# Side-chain swaps in a nanobody against a Bifidobacterium CHAP domain protein

The target was a CHAP domain-containing protein from Bifidobacterium catenulatum.

Target sequence: MPGWGNAATWAGSAASAGYTVDGSPSAGSVIVFQPGVLGASAGYGHVAMVEEVRGDGSILISESNVLGLGVVSTREISASQLAAAGSGVRYIH

Starting nanobody, numbered sequentially along the chain: QVQLVESGGGLVQAGGSLRLSCAASGSFSANSPVGWYRQAPGKQRELVAAILGERFPLYADSVKGRFTLSRDNAKNTVYLQMNSLKPEDTAVYYCNVQDEEPYWGQGTQVTVSS

Co-folded model of the target and the binder:
């Protein structure tokens, strides 16, 4: 349940539907954050779209409704932040 | 803030069809996770269908092959086409849009008679 669940619920549902779920980012994949990871809601987790995987290991993501209703915004997540998050992030392909 | 209004519920005989609509006050981003949940009396609210981003639809096993989720970004509306309805599908159906926190509609009643 996305509104009350954590990222594992969404990732688990995607895996059951036959999508590949793993720890490797790619452009066009969905990044799923466990609750509290990299600023994600402590109660809900978060999802966003991976727009770019950069050569230094960082990623650019786009996300909706963070800055306002219907607004798509982007943020960069550094390679060190991703490493620190570990299994707290997963990707749906 | 997003306000969601569900419509299209009603009474239908088993084997019948209904199409639920969820209109938002404000635009959906194509990246916003959207979905439908349902709650029968005495039961917990359960996922029926959801789409993550633009291309990852998910369906509960109990509705696969019978229900189809779609969206019309121009109308800022999400649809749930429900075919081959069963009495077990009787519930209040809720639209959900994920944001910093979840937004829910008020719900629309679907009643499937045997």
């Amino acid at each position: 349940m996305p509104g009350w669940g954590n990222a594992a619920t969404w990732a688990g549902s995607a895996a059951s539907a036959g999508y590949t779920v793993d720890g490797s980012p790619s452009a066009g994949s969905v990044i799923v954050f466990q609750p509290g990871v990299l600023g994600a809601s402590a109660g809900y987790g978060h999802v966003a779209m991976v727009e770019e995987v950069r050569g230094d290991g960082s990623i650019l993501i786009s996300e909706s409704n963070v800055l306002g209703l219907g607004v798509v915004s982007t943020r960069e997540i550094s390679a060190s932040q991703l490493a620190a998050a570990g299994s707290g992030v997963r990707y749906i392909h | 803030q997003v306000q969601l209004v569900e419509s299209g519920g009603g009474l239908v005989q088993a084997g019948g069809s209904l199409r639920l609509s969820c209109a938002a006050s404000g635009s959906f981003s194509a990246n916003s996770p959207v979905g439908w949940y349902r709650q029968a009396p005495g039961k917990q609210r359960e996922l029926v269908a959801a789409i993550l981003g633009e291309r990852f639809p998910l369906y509960a096993d109990s509705v696969k092959g019978r229900f189809t989720l779609s969206r019309d970004n121009a109308k800022n509306t999400v649809y749930l086409q429900m075919n081959s309805l069963k009495p077990e599908d009787t519930a209040v159906y809720y639209c959900n849009v994920q944001d910093e926190e979840p937004y829910w509609g008020q719900g629309t009643q679907v009643t499937v008679s045997s």

Every structure and every verdict on binding came from a computed prediction, not a measurement.

## Step 1: V34→M and E100→D

Per the model, V34→M in CDR1 and E100→D in CDR3 probably did not alter affinity. Both swaps were conservative, and neither design had a pose reliable enough to show contacts. The starting nanobody remained the baseline, the best design so far.

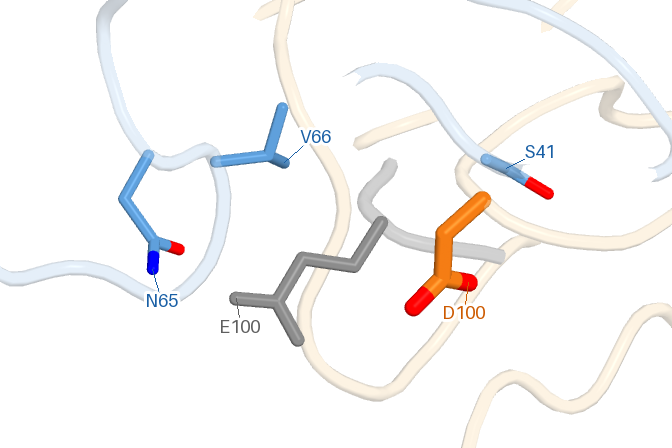
E100→D with target S41, N65 and V66, showing the old side chain in gray, the new one in orange and target residues in blue. Throughout, dashed lines are the polar contacts of just the one model drawn; the text goes by what most predictions agree on, which may be fewer bonds.

## Step 2: P33→L

P33→L in CDR1 seemed not to matter for predicted binding. A flexible hydrophobic side chain replaced the rigid proline ring, but the binder's placement stayed uncertain. The baseline kept P33.

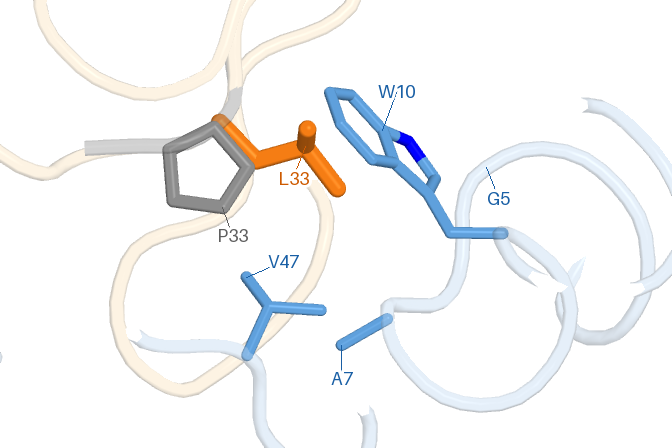
P33→L with target G5, A7, W10 and V47.

## Step 3: R55→L

Once R55→L was introduced in CDR2, the nanobody became a weaker binder in the prediction. Losing the positive charge may have been responsible, though no trustworthy pose could show it. The swap was dropped.

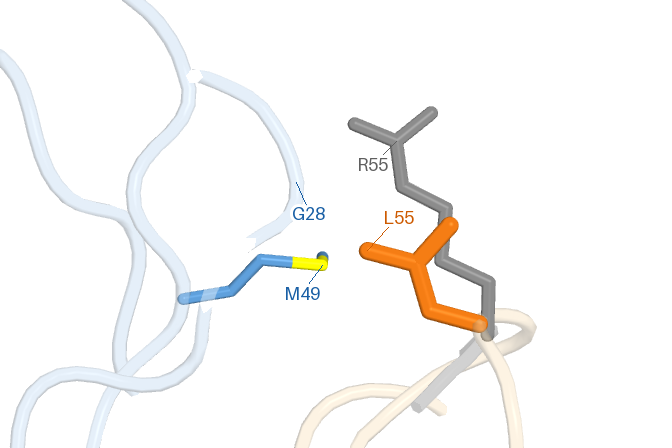
R55→L with target G28 and M49, the old binder laid onto the new pose.

## Step 4: S27→Y and L52→M

With S27→Y in CDR1 and L52→M in CDR2, the binder's predicted hold was neither tighter nor looser. One swap added an aromatic ring and the other exchanged hydrophobic side chains. The pose remained unresolved, and neither was kept.

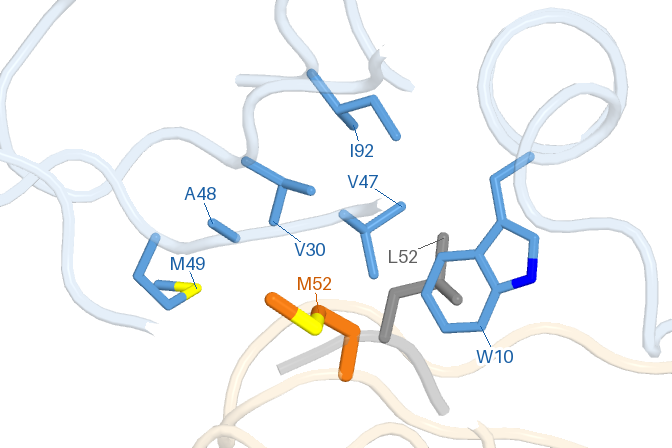
L52→M with target W10, V30, V47, A48, M49 and I92.

## Step 5: S32→K and F56→Y

According to the model, S32→K in CDR1 and F56→Y in CDR2 probably lowered affinity. The pair added a long, charged side chain and a ring hydroxyl. Without dependable contacts or separate tests, the loss could not be traced to either, and both were discarded.

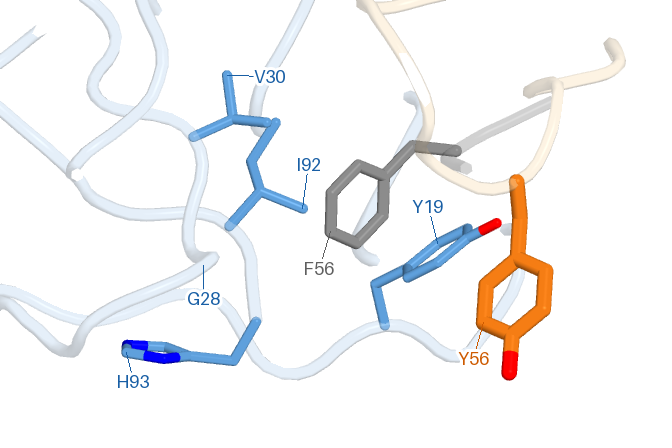
F56→Y with target Y19, G28, V30, I92 and H93.

## Step 6: R55→K

R55→K in CDR2 appeared to make no difference to computed binding, and the baseline stood. The pose was still uncertain, but tolerance of lysine where leucine had hurt suggested that this position preferred a positive charge.

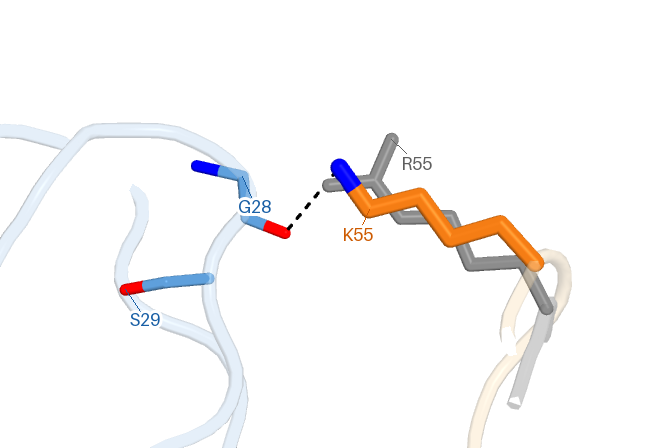
R55→K with target G28 and S29.

## Step 7: G53→D and D99→N

Once G53→D in CDR2 and D99→N in CDR3 were introduced, the nanobody was predicted to bind more tightly. A credible pose emerged, with D53 against target M49 and N99 against target L69.

A neutral amide may have been easier to bury than aspartate at position 99, or replacing glycine may have steadied CDR2. The swaps were not separated, and both entered the baseline.

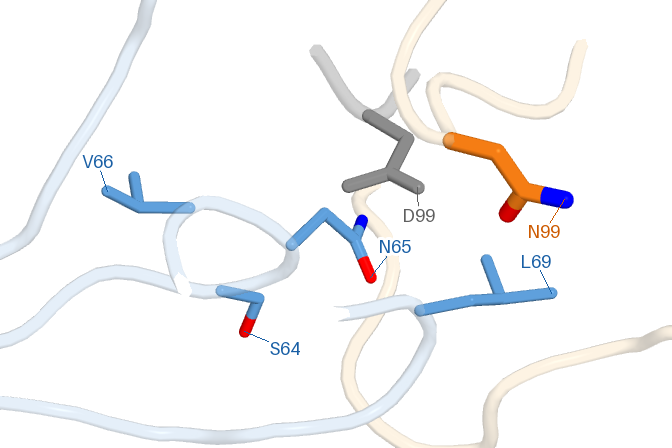
D99→N with target S64, N65, V66 and L69.

## Step 8: D53→G and E101→R

D53→G in CDR2 with E101→R in CDR3 seemed to hurt predicted binding. D53 had rested against target M49 and E101 against target Y44, but the variant no longer had a reliable pose. Either the restored glycine or the reversed charge could have been responsible, and neither was kept.

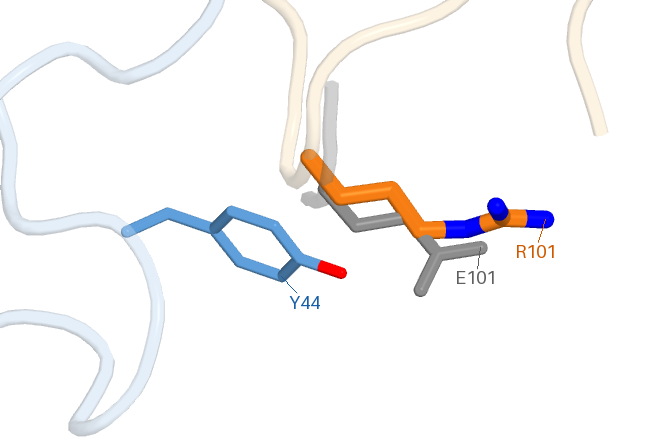
E101→R with target Y44.

## Step 9: S29→Y and L52→Y

S29→Y in CDR1 and L52→Y in CDR2 left the modelled hold about the same. S29 had grazed target N65, L69 and G70, whereas Y29 found no steady partner. Like leucine, Y52 contacted target W10, A48 and M49, but it traded target V30 for V47 and hydrogen-bonded to the backbone of target S62.

Binder F28 also reached target L69, and binder L58 reached target A14. These additions brought no net gain, so the baseline was unchanged.

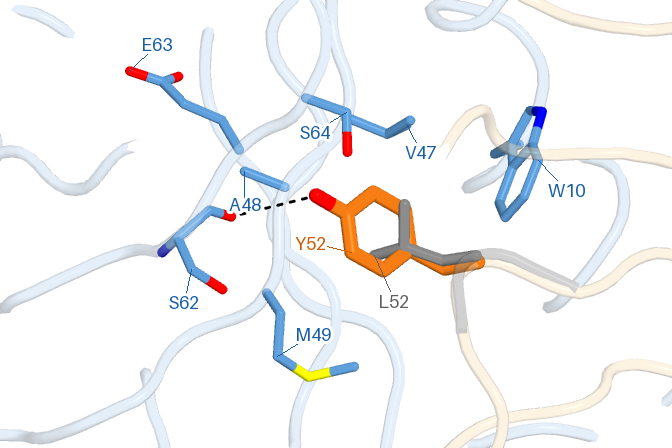
L52→Y with target W10, V47, A48, M49 and S62.

## Step 10: F56→M and E101→Y

Per the model, F56→M in CDR2 and E101→Y in CDR3 probably left affinity unchanged. M56 preserved phenylalanine's contacts with target Y19, V30, I92 and H93, suggesting that this largely hydrophobic patch did not require a ring. Y101 lay against target Y44 as glutamate had. Neither swap was carried forward.

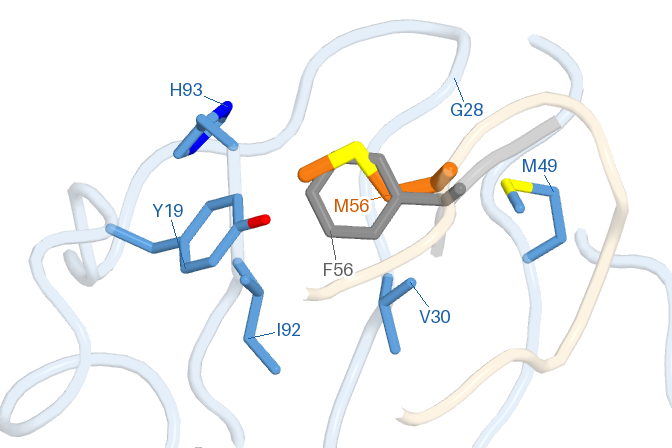
F56→M with target Y19, V30, I92 and H93.

## Step 11: N31→L and P57→T

N31→L in CDR1 with P57→T in CDR2 seemed to help predicted binding. L31 gave up asparagine's hydrogen bond to the backbone of target G70 and added packing against target S62. It retained contact with target V72 and a backbone hydrogen bond to target S64.

T57 kept proline's backbone hydrogen bond to target Y19. Nearby, binder L58 gained target A14 while binder F56 lost target H93. Better nonpolar packing or a freer CDR2 backbone could have explained the gain, and both swaps joined the baseline.

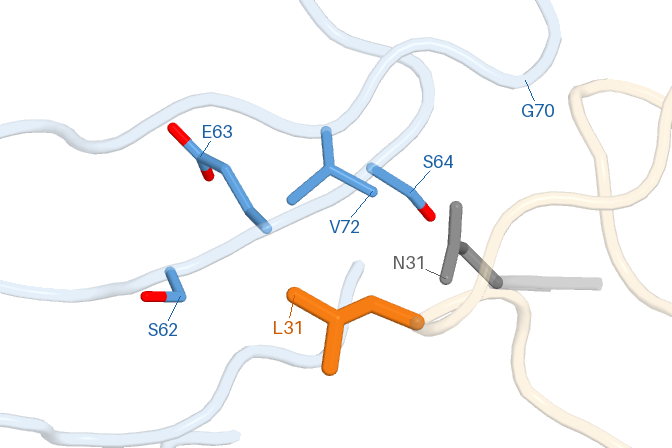
N31→L with target S62, E63, S64, G70 and V72.

## Step 12: T57→D and P102→L

With T57→D in CDR2 and P102→L in CDR3 in place, the nanobody was predicted to be neither a tighter nor a weaker binder. Position 57 still bonded to target Y19 through its backbone, which may explain its tolerance. L102 only brushed target Y44, where proline had packed. Binder L47 gained target W10, binder L52 lost target A48, and the baseline stood.

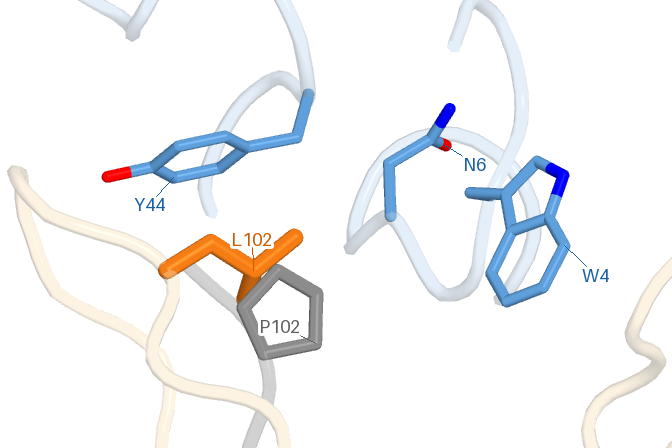
P102→L with target W4, N6 and Y44.

## Step 13: A30→Y

The change A30→Y in CDR1 tightened the binder's predicted hold. Alanine had made no lasting contact, whereas tyrosine lay against target G70 and V72, plausibly because its broad ring could cover surface beyond a methyl group's reach.

Neighbouring contacts shifted too. Binder F28 gained target L69 and G70, and binder S29 exchanged packing on target G70 for a hydrogen bond to its backbone. Binder L31 lost its contacts with target S64 and V72. Y30 entered the baseline.

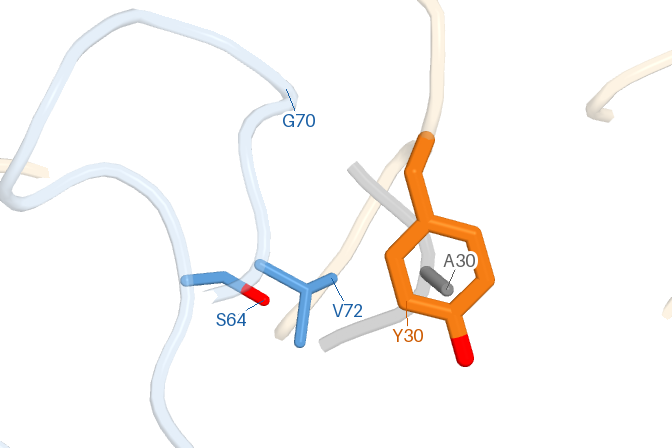
A30→Y with target S64, G70 and V72.

## Step 14: R55→S and Q98→L

By the model's estimate, R55→S in CDR2 and Q98→L in CDR3 probably reduced affinity. R55 had packed against target M49 and formed a salt bridge with target E51, while serine merely skimmed M49. Q98 had hydrogen-bonded to the backbone of target G5 and contacted target N6 and A7. L98 instead touched target A7 and W10, with its backbone bonded to target N65.

Binder V2 and E100 replaced Y103 against target L69, and E100 lost its bond to target S41. Losing the salt bridge fitted the earlier results at position 55, but L98 may have contributed. Both swaps were dropped.

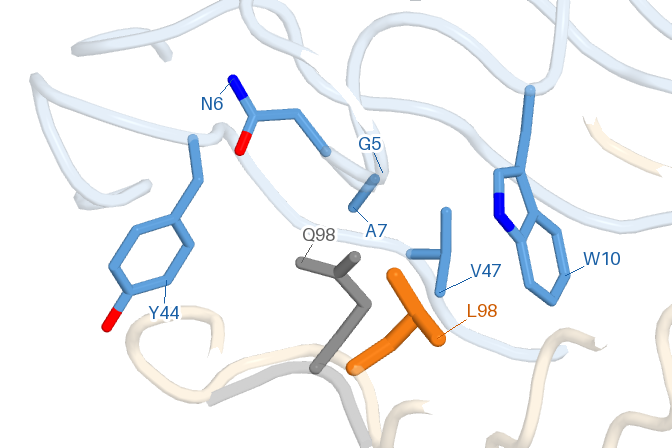
Q98→L with target G5, N6, A7 and W10.

## Step 15: L52→F

L52→F in CDR2 appeared to hurt computed binding. Phenylalanine kept leucine's contacts with target V30, A48 and M49 and added target V47, but lost target W10. The tyrosine tolerated in step 9 had retained W10, so the fit against this tryptophan seemed a likelier cause than size alone. The baseline kept L52.

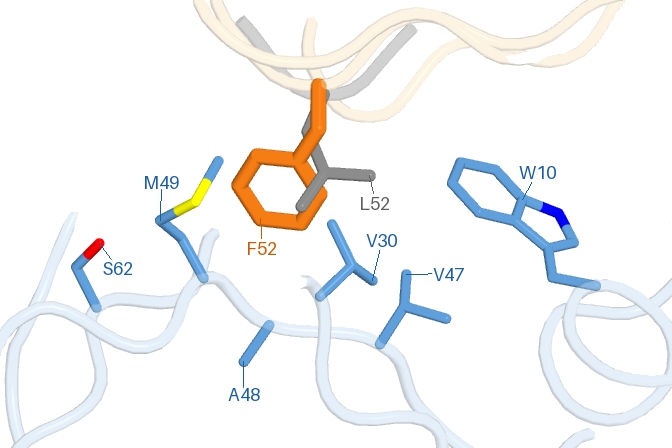
L52→F with target W10, V30, V47, A48 and M49.

## Step 16: E100→N

Once E100→N was introduced in CDR3, predicted binding became neither tighter nor weaker. Both residues hydrogen-bonded to target S41 through their backbone, suggesting that the negative charge contributed little. The swap was not kept.

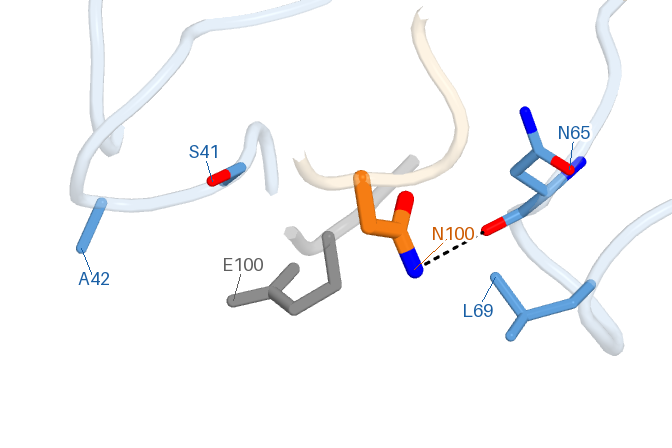
E100→N with target S41, A42, N65 and L69.

## Step 17: E100→I

The effect of E100→I in CDR3 was a tighter modelled hold. Isoleucine gave up the backbone bond to target S41 and packed against target N65 and L69. Binder V2 replaced Y103 against target L69, and binder Q98 gained target W10.

Since aspartate and asparagine had brought no gain here, the benefit probably came from placing a hydrophobic side chain beside the target's leucine. I100 joined the baseline.

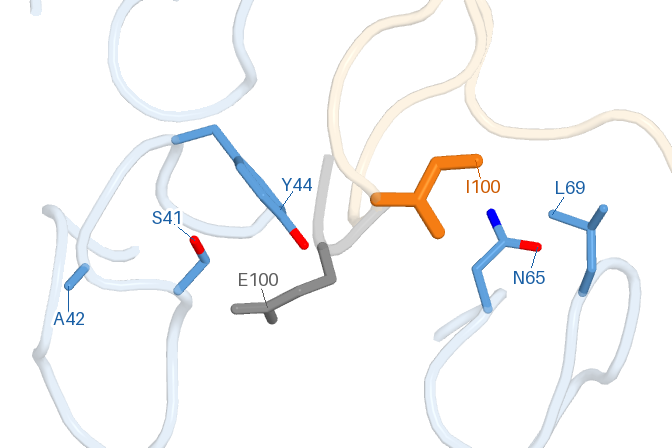
E100→I with target S41, A42, Y44, N65 and L69.

## Step 18: Q98→I and N99→L

Per the model, Q98→I and N99→L in CDR3 probably lowered affinity. In this baseline, N99 packed against target H46 and hydrogen-bonded both to it and to the backbone of target V47 and S64. Leucine's side chain could make none of these bonds and lay against target N65 and L69. Binder I100 lost those two partners and bonded through its backbone to target S41.

I98 kept the backbone bond to target N65 and touched target A7, but lost glutamine's hydrogen bond to that residue's backbone. Both it and binder L52 lost target W10. Removing the two amides may have left polar target groups unpaired, and the pair was discarded.

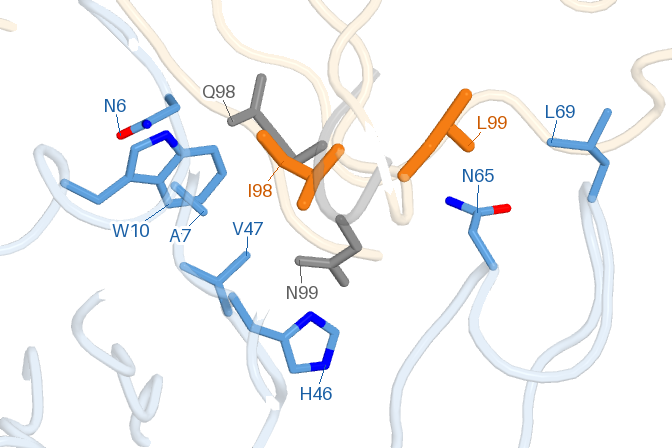
Q98→I and N99→L with target A7, W10, H46, V47, N65 and L69.

## Step 19: N99→L and E101→R

N99→L with E101→R, both in CDR3, seemed to hurt predicted binding severely. L99 again exchanged asparagine's hydrogen bonds for packing against target N65 and L69. R101 touched target Y44 but lacked the backbone hydrogen bond that E101 had made to it.

Binder F28, D61 and Q98 lost target G70, A17 and W10 respectively, while binder W104 gained target W4. Each swap had appeared in an earlier unfavorable pair, but neither was tested alone. The baseline was retained.

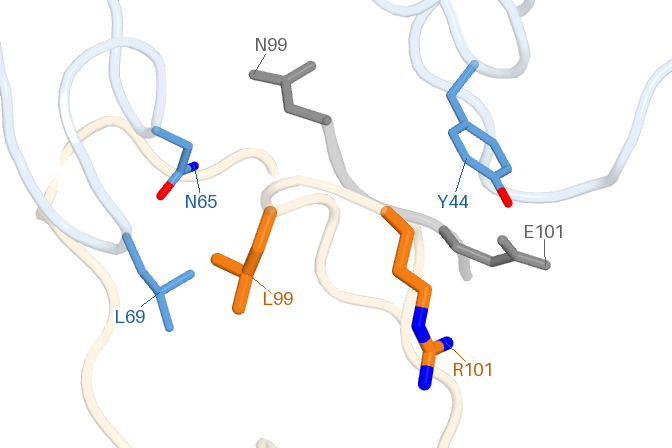
N99→L and E101→R with target Y44, N65 and L69, the old binder laid onto the new pose.

## The design with A30→Y, N31→L, G53→D, P57→T, D99→N and E100→I

The baseline from step 17 was the best overall. It was predicted to bind far better than the starting nanobody, with moderate confidence in its modelled interface.

Final sequence: QVQLVESGGGLVQAGGSLRLSCAASGSFSYLSPVGWYRQAPGKQRELVAAILDERFTLYADSVKGRFTLSRDNAKNTVYLQMNSLKPEDTAVYYCNVQNIEPYWGQGTQVTVSS

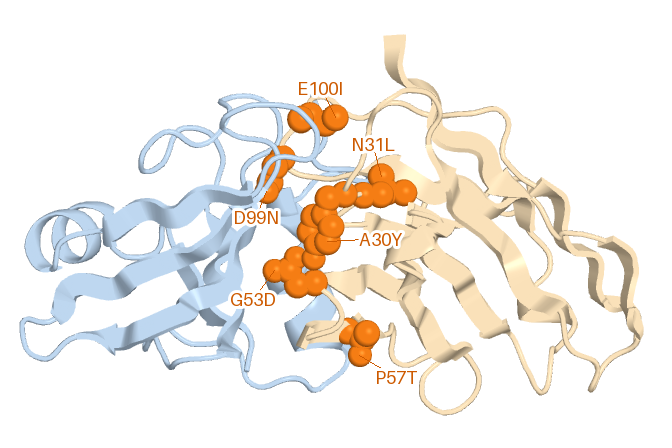
The final complex, with the target in pale blue, the binder in pale orange and side chains that differ from the start as orange spheres.

## What the predictions favored against this target

The predictions favored hydrophobic cover for target W10 and the neighbouring strand residues V30, V47, A48, M49 and I92. Binder P33, L47, A50, L52 and F56 supplied it. A second patch, around target L69, G70 and V72, suited aromatic residues at binder positions 28 and 30 and a branched aliphatic residue at 100.

Polar side chains were favored where they had specific partners: an amide at binder position 99 for target H46 and the nearby backbone, another at 98 for the backbone of target A7, and a positive charge at 55 for target E51. Binder E101 and P102 met target Y44, while binder Y59 and K64 met target Y19. Binder L31, D53 and T57 arrived in favorable pairs but had no clear contacts in the final model, so their individual value remained uncertain.

The predictions argued against phenylalanine at binder position 52 and against removing the charge at 55. On the weaker evidence of paired swaps, they also disfavored aliphatic replacements for the amides at 98 and 99, arginine at 101, and lysine at 32 combined with tyrosine at 56.